Target: DUF6941 family protein from Bacillaceae

Target sequence: MPKVATFMYCERAEQDQNGKIQISNPLLAMIPLYVPGTFSFSVVFSVTGITIDQDNSIRILFKGPNESEAPLVDTGDALIPKGALDTPIDTRDVPIEFKGMMFNLDFRNINLKYEGIYTSIVYINGDLTGEFPIYVKAGEPQ

Starting binder sequence: ELDEDDAYVDMNVYYFLFFDDDDDDERRRYLWWTRIRFLWRLKSDGRVSLISISISTEVRVLR

Structure prediction before any mutation:
């Protein structure tokens, strides 16, 4: 069963020249200069219990504190086709719970209308797999 | 085309492995990874408009 093994908000995450993900400034809270205002951030998470030997669908939402409003981001189902992330290494002896994928999302110029709790929501193959809150507080007086 | 003021989401998905090749004649290390990238423009209602999907694979020799 797929699950999110790690989840981190950060200011930036980039692949370096060696293919490794470098994470700058993990965030406990988002502190944009002004609310309402635009804010850019990254999310890094891993999923375990998922195999590249099938199609996998991933859907990411980012919801604001006002539940009557639409999510700020809804990717819909993003399809990762069977074999798209193939590897020459024989992983047949690796237990399924240690097989997985890494995700690096860069959210640019997101309009944050309110202070409060925002939530990232991850669906994998149609199943709700995790909800990850973060608080947003303006750096300047409102 | 995106400009710097556009709202967008750039998602990169990785399944990558490293291995050392400790050949008798030479020592070298290399990284092998495959990445799929989704790039979306955001609409005002939070829905996305797909800009591109790309898949890339790299092997790099490390020193």
């Amino acid at each position: 069963m797929p699950k999110v093994a790690t989840f981190m908000y950060c200011e930036r995450a980039e692949q370096d020249q060696n293919g490794k993900i470098q994470i700058s400034n993990p965030l406990l809270a988002m502190i944009p200069l002004y609310v309402p205002g635009t804010f850019s951030f990254s999310v890094v998470f891993s999923v375990t219990g998922i195999t590249i030997d099938q199609d996998n669908s991933i859907r990411i939402l980012f919801k604001g504190p006002n539940e009557s409003e639409a999510p700020l981001v809804d990717t819909g189902d993003a399809l990762i086709p069977k074999g798209a992330l193939d590897t020459p290494i024989d992983t047949r002896d690796v237990p399924i719970e240690f097989k997985g994928m890494m995700f690096n999302l860069d959210f640019r110029n997101i309009n944050l209308k309110y202070e409060g709790i925002y939530t990232s929501i991850v669906y994998i193959n149609g199943d709700l797999t995790g909800e990850f809150p973060i608080y947003v507080k303006a750096g300047e007086p409102q | 085309e995106l400009d710097e003021d556009d709202a967008y989401v750039d998602m990169n998905v990785y399944y990558f492995l490293f291995f050392d090749d400790d050949d008798d004649d030479e020592r070298r290390r290399y990284l092998w990874w495959t990445r799929i990238r989704f790039l979306w423009r955001l609409k005002s209602d939070g829905r996305v408009s797909l800009i591109s999907i790309s898949i890339s694979t790299e092997v790099r020799v490390l020193r």

Every structure and binding effect described here is a computational prediction rather than a measurement.

## Step 1

Q: What do binder mutations p.Val9Pro, p.Tyr14Trp and p.Leu42Arg do?

A: Predicted affinity decreases sharply, and no reliable complex emerges. Originally, binder Val9 (strand 1) and Leu42 (strand 2) meet target Val73, while binder Tyr14 pairs backbones with target Met102. Proline may distort the strand and arginine may suit the hydrophobic patch poorly, but neither is tested alone. Mutations carry forward only if they improve the prediction, so the starting design remains the parent sequence.

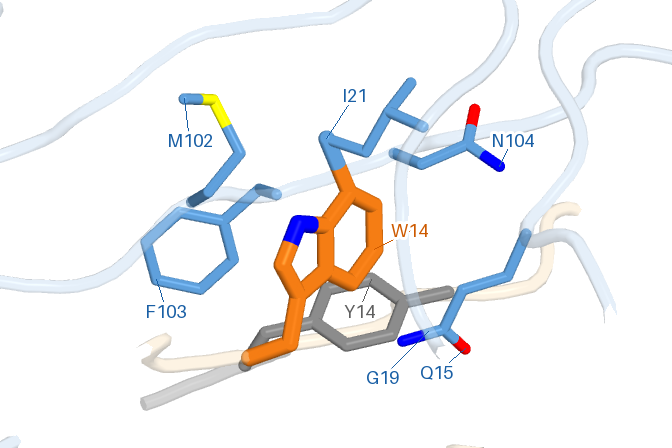
Binder p.Tyr14Trp, old side chain gray and new orange, with target Gln15, Ile21 and Met102 in blue. These views use one predicted model apiece and draw its polar contacts as dashes; the discussion ignores those that don't recur across predictions.

## Step 2

Q: How does the binder fare with p.Leu42Phe, p.Asp45Ala and p.Ile55Arg?

A: It is predicted to bind much more weakly. Binder Phe42 still meets target Val73, and Arg55 hydrogen-bonds to target Ala84's backbone. Just beyond the mutated loop residue 45, however, binder Gly46 and Val48 lose target Asp74 and Thr75, suggesting that strand 3 loosens.

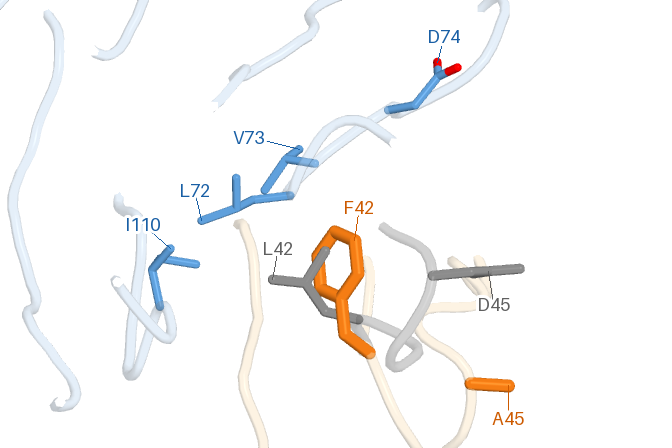
Binder p.Leu42Phe and p.Asp45Ala with target Leu72, Val73 and Asp74.

## Step 3

Q: What follows from p.Asn12Leu in strand 1, with p.Thr34Ser and p.Ile36Asn in strand 2?

A: Predicted affinity decreases. Binder Leu12 keeps the backbone pairing with target Asn104, and Ser34 adds a hydrogen bond to target Asp86. But binder residue 36 shifts from target Leu85 to Ala84, perhaps leaving the leucine less well covered.

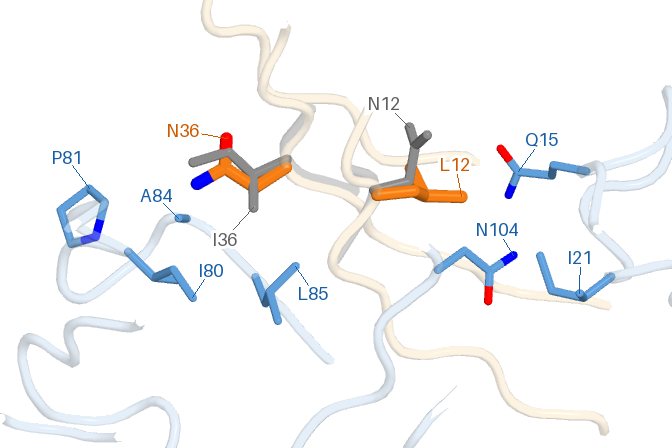
Binder p.Asn12Leu and p.Ile36Asn with target Gln15, Ala84, Leu85 and Asn104.

## Step 4

Q: What is the effect of p.Asp6Glu, p.Phe18Met and p.Leu31Arg?

A: Predicted affinity is essentially unchanged. Binder loop residue 6 bonds to target Asn109 through its backbone, which either acid can do. Binder Met18 gains contact with target Ile89, without evident net benefit.

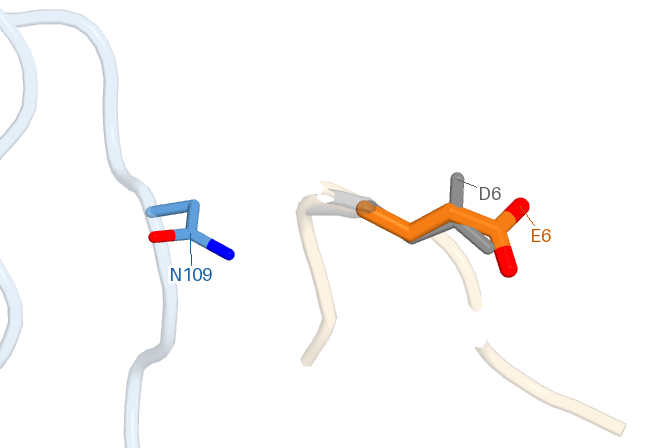
Binder p.Asp6Glu with target Asn109.

## Step 5

Q: How do p.Leu31His, p.Gly46Ile and p.Arg47Lys affect binding?

A: The variant is predicted to bind more weakly. Binder residues 31 and 47 only graze the target beforehand, whereas Gly46 pairs backbones with target Asp74. Ile46 loses that bond, possibly because a branched residue cannot adopt glycine's geometry.

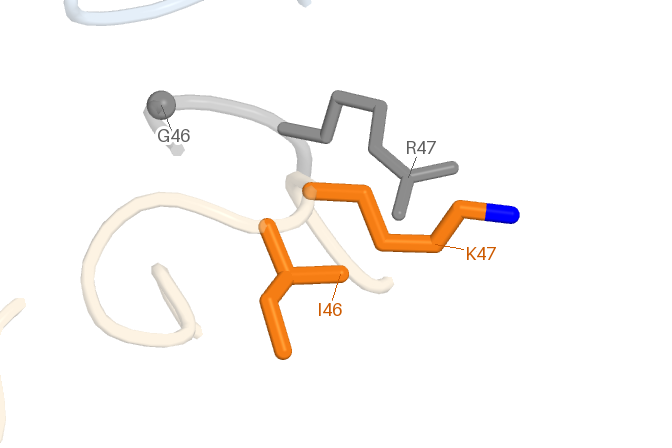
Binder p.Gly46Ile and p.Arg47Lys, with the old binder overlaid on the new pose and no target residue close enough to draw.

## Step 6

Q: What happens with p.Asn12Thr, p.Leu17Met and p.Leu42Tyr?

A: Predicted affinity decreases. Binder Thr12 preserves strand pairing, and Tyr42 adds contacts with target Leu72 and Ile110. Binder Leu17 rests against target Thr87, but the flexible Met17 finds no lasting partner, a loss that may outweigh those gains.

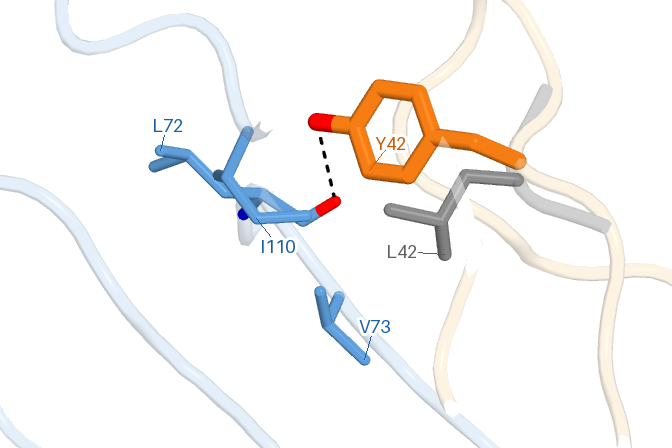
Binder p.Leu42Tyr with target Leu72, Val73 and Ile110.

## Step 7

Q: What comes of p.Phe18Ile in strand 1, with p.Val48Ala and p.Thr57Ser in strand 3?

A: Predicted affinity holds about level. Binder residues 18 and 57 make no persistent target contact before or after. Binder Ala48 still touches target Thr75 and pairs backbones with target Asp74, so a methyl group seems sufficient there.

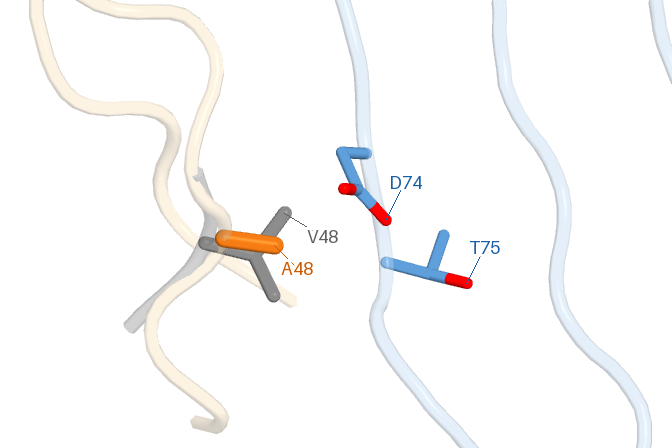
Binder p.Val48Ala with target Asp74 and Thr75.

## Step 8

Q: What do p.Asp10Pro, p.Tyr14Glu and p.Tyr15Asn, all in strand 1, do?

A: Predicted affinity decreases greatly, and the binder cannot be placed with confidence. Binder Asp10 pairs backbones with target Asp106, and proline lacks the amide hydrogen such pairing uses. Replacing both tyrosines also removes rings that cover target Ile21, Ile52 and Leu85. Either change could contribute.

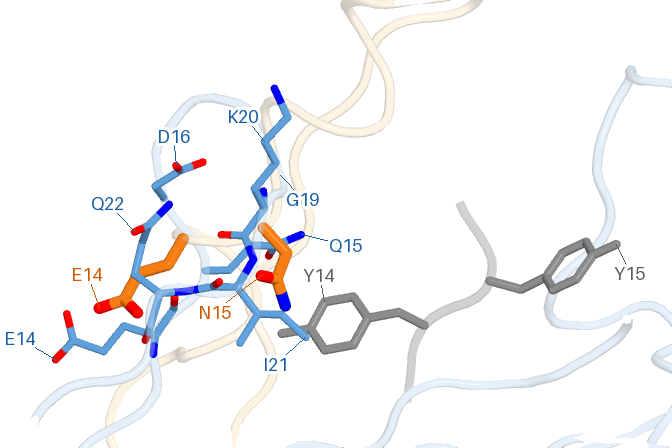
Binder p.Tyr14Glu and p.Tyr15Asn, overlaid on the earlier pose, with target Gln15, Gly19 and Ile21.

## Step 9

Q: How do the loop mutations p.Asp5Glu, p.Ala7Ile and p.Leu62Tyr fare?

A: This design is predicted to bind more weakly. The local contacts do not explain why: binder residues 5 and 7 stay beside target Asn109, and Tyr62 merely brushes target Asn18. Elsewhere, binder Gly46 loses its bond to target Asp74.

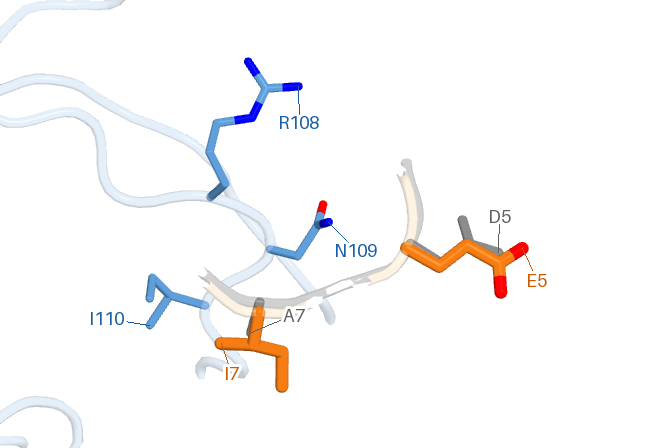
Binder p.Ala7Ile and p.Asp5Glu with target Arg108, Asn109 and Ile110.

## Step 10

Q: What results from p.Asp10Asn, p.Phe16Ile and p.Ile36Leu?

A: Predicted affinity hardly moves. Binder Asn10 retains the backbone bond to target Asp106, Ile16 reaches target Ile21, and Leu36 trades target Leu85 for Ile80. Preserving both pairing and hydrophobic character probably accounts for the tolerance.

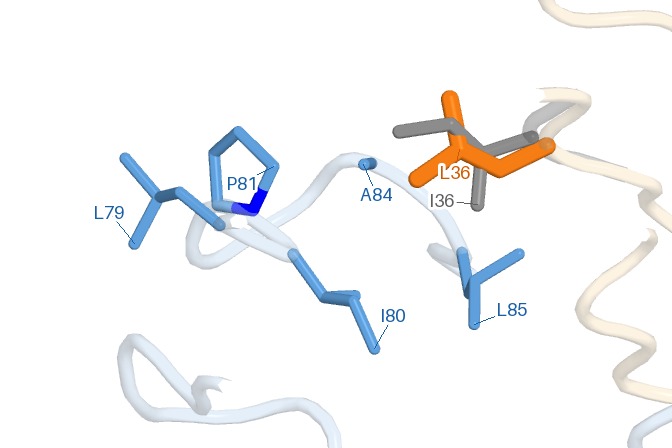
Binder p.Ile36Leu with target Ile80 and Leu85.

## Step 11

Q: How does binding respond to p.Thr34Asp, p.Arg35Tyr and p.Ile55Leu?

A: Predicted affinity decreases. Binder Leu55 keeps target Ala84, and Tyr35 remains peripheral. Binder Asp34 puts a charge against target Leu85, which loses contact with binder Tyr15 and Ile36. Disruption of this hydrophobic cluster is a plausible cause.

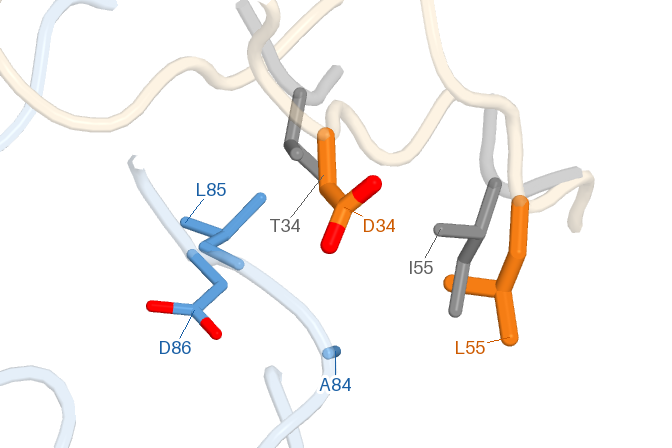
Binder p.Thr34Asp and p.Ile55Leu with target Ala84, Leu85 and Asp86.

## Step 12

Q: What about p.Val13Gln, p.Phe38Tyr and p.Trp40Phe?

A: The binder is predicted to bind more weakly. Its residues 13 and 38 both lose target Ile80, and residue 40 loses target Ala78. Binder Tyr38 gains a hydrogen bond to target Leu79's backbone, but polar Gln13 probably fits poorly against target Met101 and Phe103.

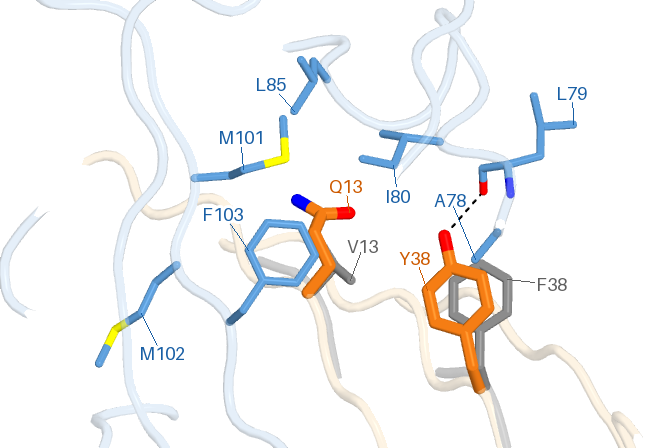
Binder p.Val13Gln and p.Phe38Tyr with target Leu79, Ile80, Met101 and Phe103.

## Step 13

Q: What is the outcome of p.Asp5Glu, p.Tyr14Asp and p.Phe19Met?

A: Predicted affinity stays about the same. Binder Asp14 gives up the ring's packing but keeps the backbone bond to target Met102 and hydrogen-bonds to target Gln15. Binder residue 19 loses target Ile89, while Phe16 gains pairing with target Gly100. These changes may offset one another.

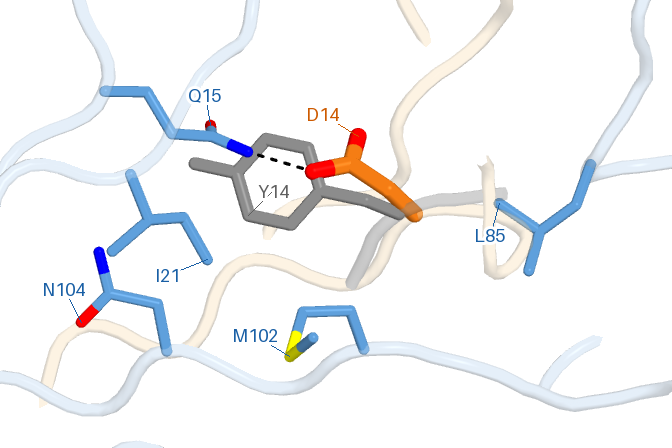
Binder p.Tyr14Asp with target Gln15, Ile21 and Met102.

## Step 14

Q: What happens with p.Asp5Asn, p.Leu17Val and p.Trp40Leu?

A: Predicted affinity increases. Binder residue 17 exchanges target Thr87 for Thr91, Val94 and Lys99, and neighbouring binder Phe16 pairs with target Gly100. Valine favors strands and may settle this end of strand 1. Binder Asn5 adds a backbone bond to target Asn109, while Leu40 keeps target Thr75 but loses Ala78. No single mutation can be credited, and all three enter the parent sequence.

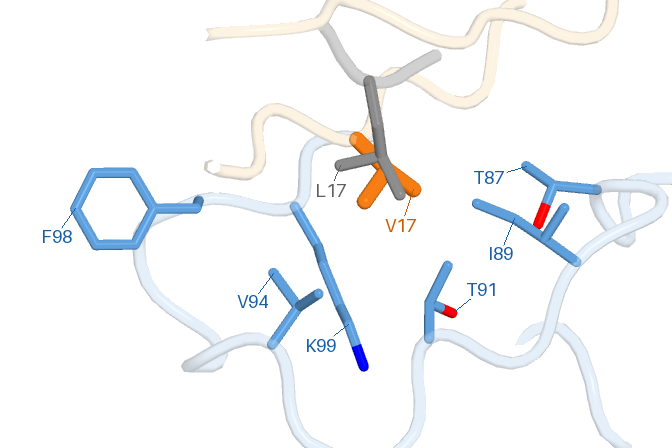
Binder p.Leu17Val with target Thr87, Thr91, Val94 and Lys99.

## Step 15

Q: What do p.Asp10Glu, p.Phe16Leu and p.Leu40Tyr do to this parent sequence?

A: Predicted affinity decreases. Binder Leu16 only skims target Ile21 and Met102, which phenylalanine covers, and loses the pairing with target Gly100. Binder Glu10 lies near the like-charged target Asp106, although aspartate carries that charge too, and binder Tyr40 retains target Thr75. Position 16 therefore offers the clearest possible explanation.

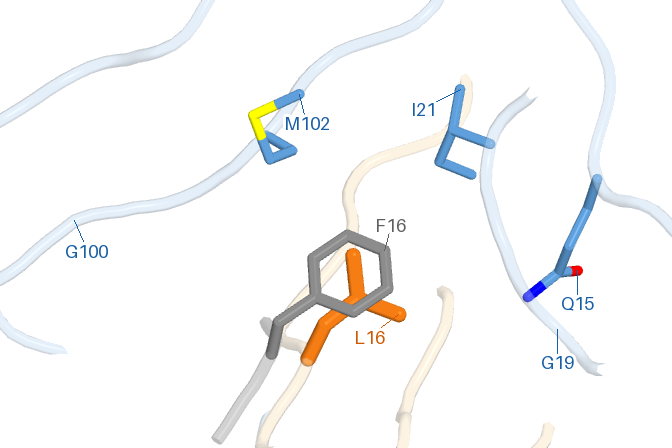
Binder p.Phe16Leu with target Ile21, Gly100 and Met102.

## Step 16

Q: How does the binder fare with p.Ala7Pro, p.Val13Ile and p.Arg60Val?

A: It is predicted to bind more tightly. Binder Ile13 meets the same target Ile80, Met101 and Phe103 as valine, perhaps filling the space better. Binder Pro7 keeps target Asn109 and may stiffen the loop preceding strand 1. Binder Val60 stays against target Asn18 but gives up a hydrogen bond to target Gln17. Their separate contributions are unknown, and all three join the parent sequence.

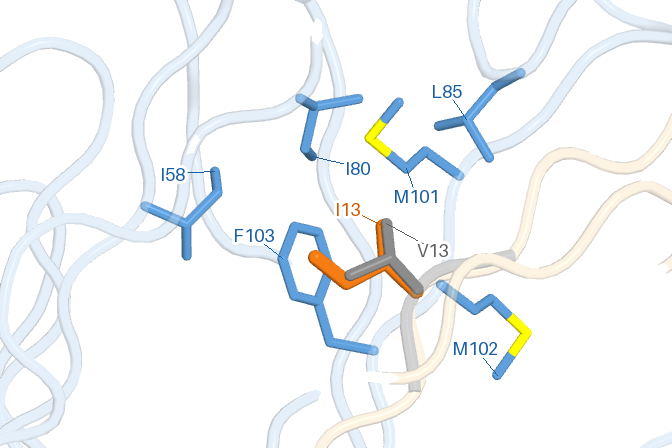
Binder p.Val13Ile with target Ile80, Met101 and Phe103.

## Step 17

Q: What follows from p.Tyr15Arg, p.Leu42Lys and p.Leu62Glu?

A: Predicted affinity decreases. Binder Arg15 and Lys42 form new hydrogen bonds, and Glu62 makes a salt bridge with target Lys20. Yet the first two place charges against hydrophobic target Ile52 and Val73, probably at a desolvation cost. Binder Phe16 also loses its pairing with target Gly100.

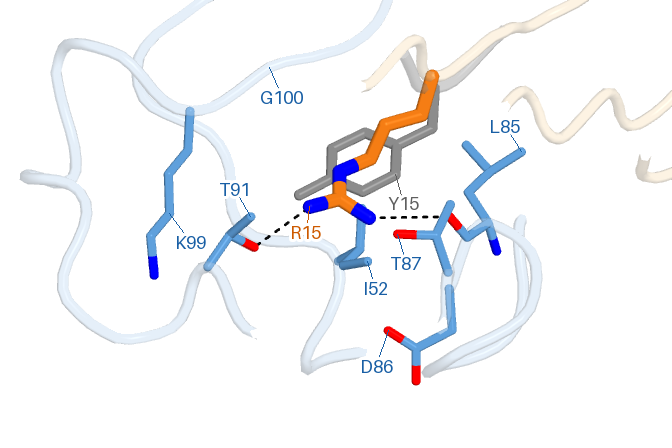
Binder p.Tyr15Arg with target Ile52, Leu85 and Thr91.

## Step 18

Q: What is the effect of p.Asn12Met, p.Arg35Gln and p.Glu58Asp?

A: Predicted affinity is much the same, so the parent sequence stands. Binder Met12 keeps the backbone bond to target Asn104 and adds packing there, perhaps balancing the lost hydrogen bond between binder Arg35 and target Gln15. Binder residue 58 stays out of the interface.

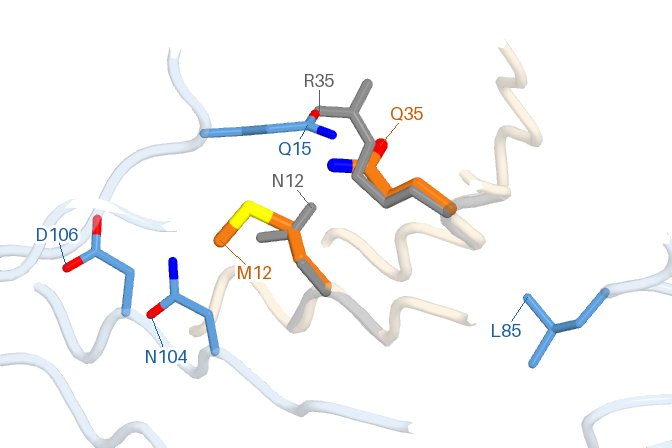
Binder p.Asn12Met and p.Arg35Gln with target Gln15, Leu85 and Asn104.

## What the predictions favor

The best design comes from step 16 and is predicted to bind much more tightly than the start. It carries p.Asp5Asn, p.Ala7Pro, p.Val13Ile, p.Leu17Val, p.Trp40Leu and p.Arg60Val.

Final binder sequence: ELDENDPYVDMNIYYFVFFDDDDDDERRRYLWWTRIRFLLRLKSDGRVSLISISISTEVVVLR

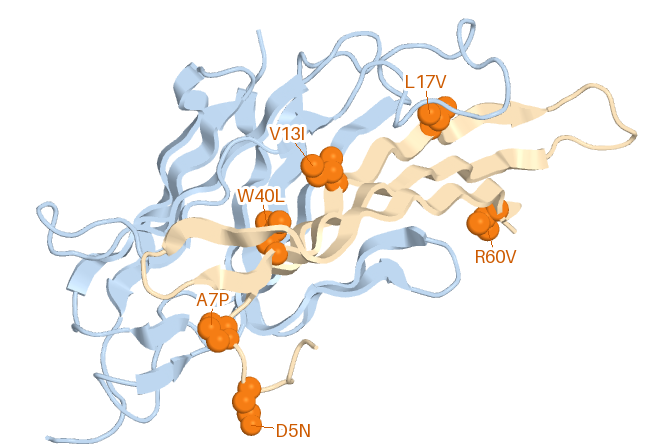
The final complex, target pale blue and binder pale orange, with side chains that differ from the start as orange spheres.

The predictions favor a binder that extends the target's sheet, with even-numbered binder residues 8 to 18 pairing backbones along the target from Arg108 to Phe98. Positions 10, 12 and 14 accept some side-chain variety while that pairing survives. The preceding binder loop holds target Asn109 through backbone bonds and accommodates proline at 7.

Around this pairing, hydrophobic side chains are favored: binder Ile13 against target Ile80, Met101 and Phe103, Tyr15 against target Ile52 and Leu85, Phe16 against target Ile21, and Val17 against target Val94. Nonpolar binder residues 36 and 42 cover target Leu85 and Val73, and binder Gly46 pairs with target Asp74.

Because the mutations come in groups, the cautions are inferences. The predictions disfavor proline within the binder's paired strand, polar residues at 13 or 36, charges at 15, 34 or 42, and bulk at 46. Added hydrogen bonds or a salt bridge do not reliably compensate for lost pairing or hydrophobic packing.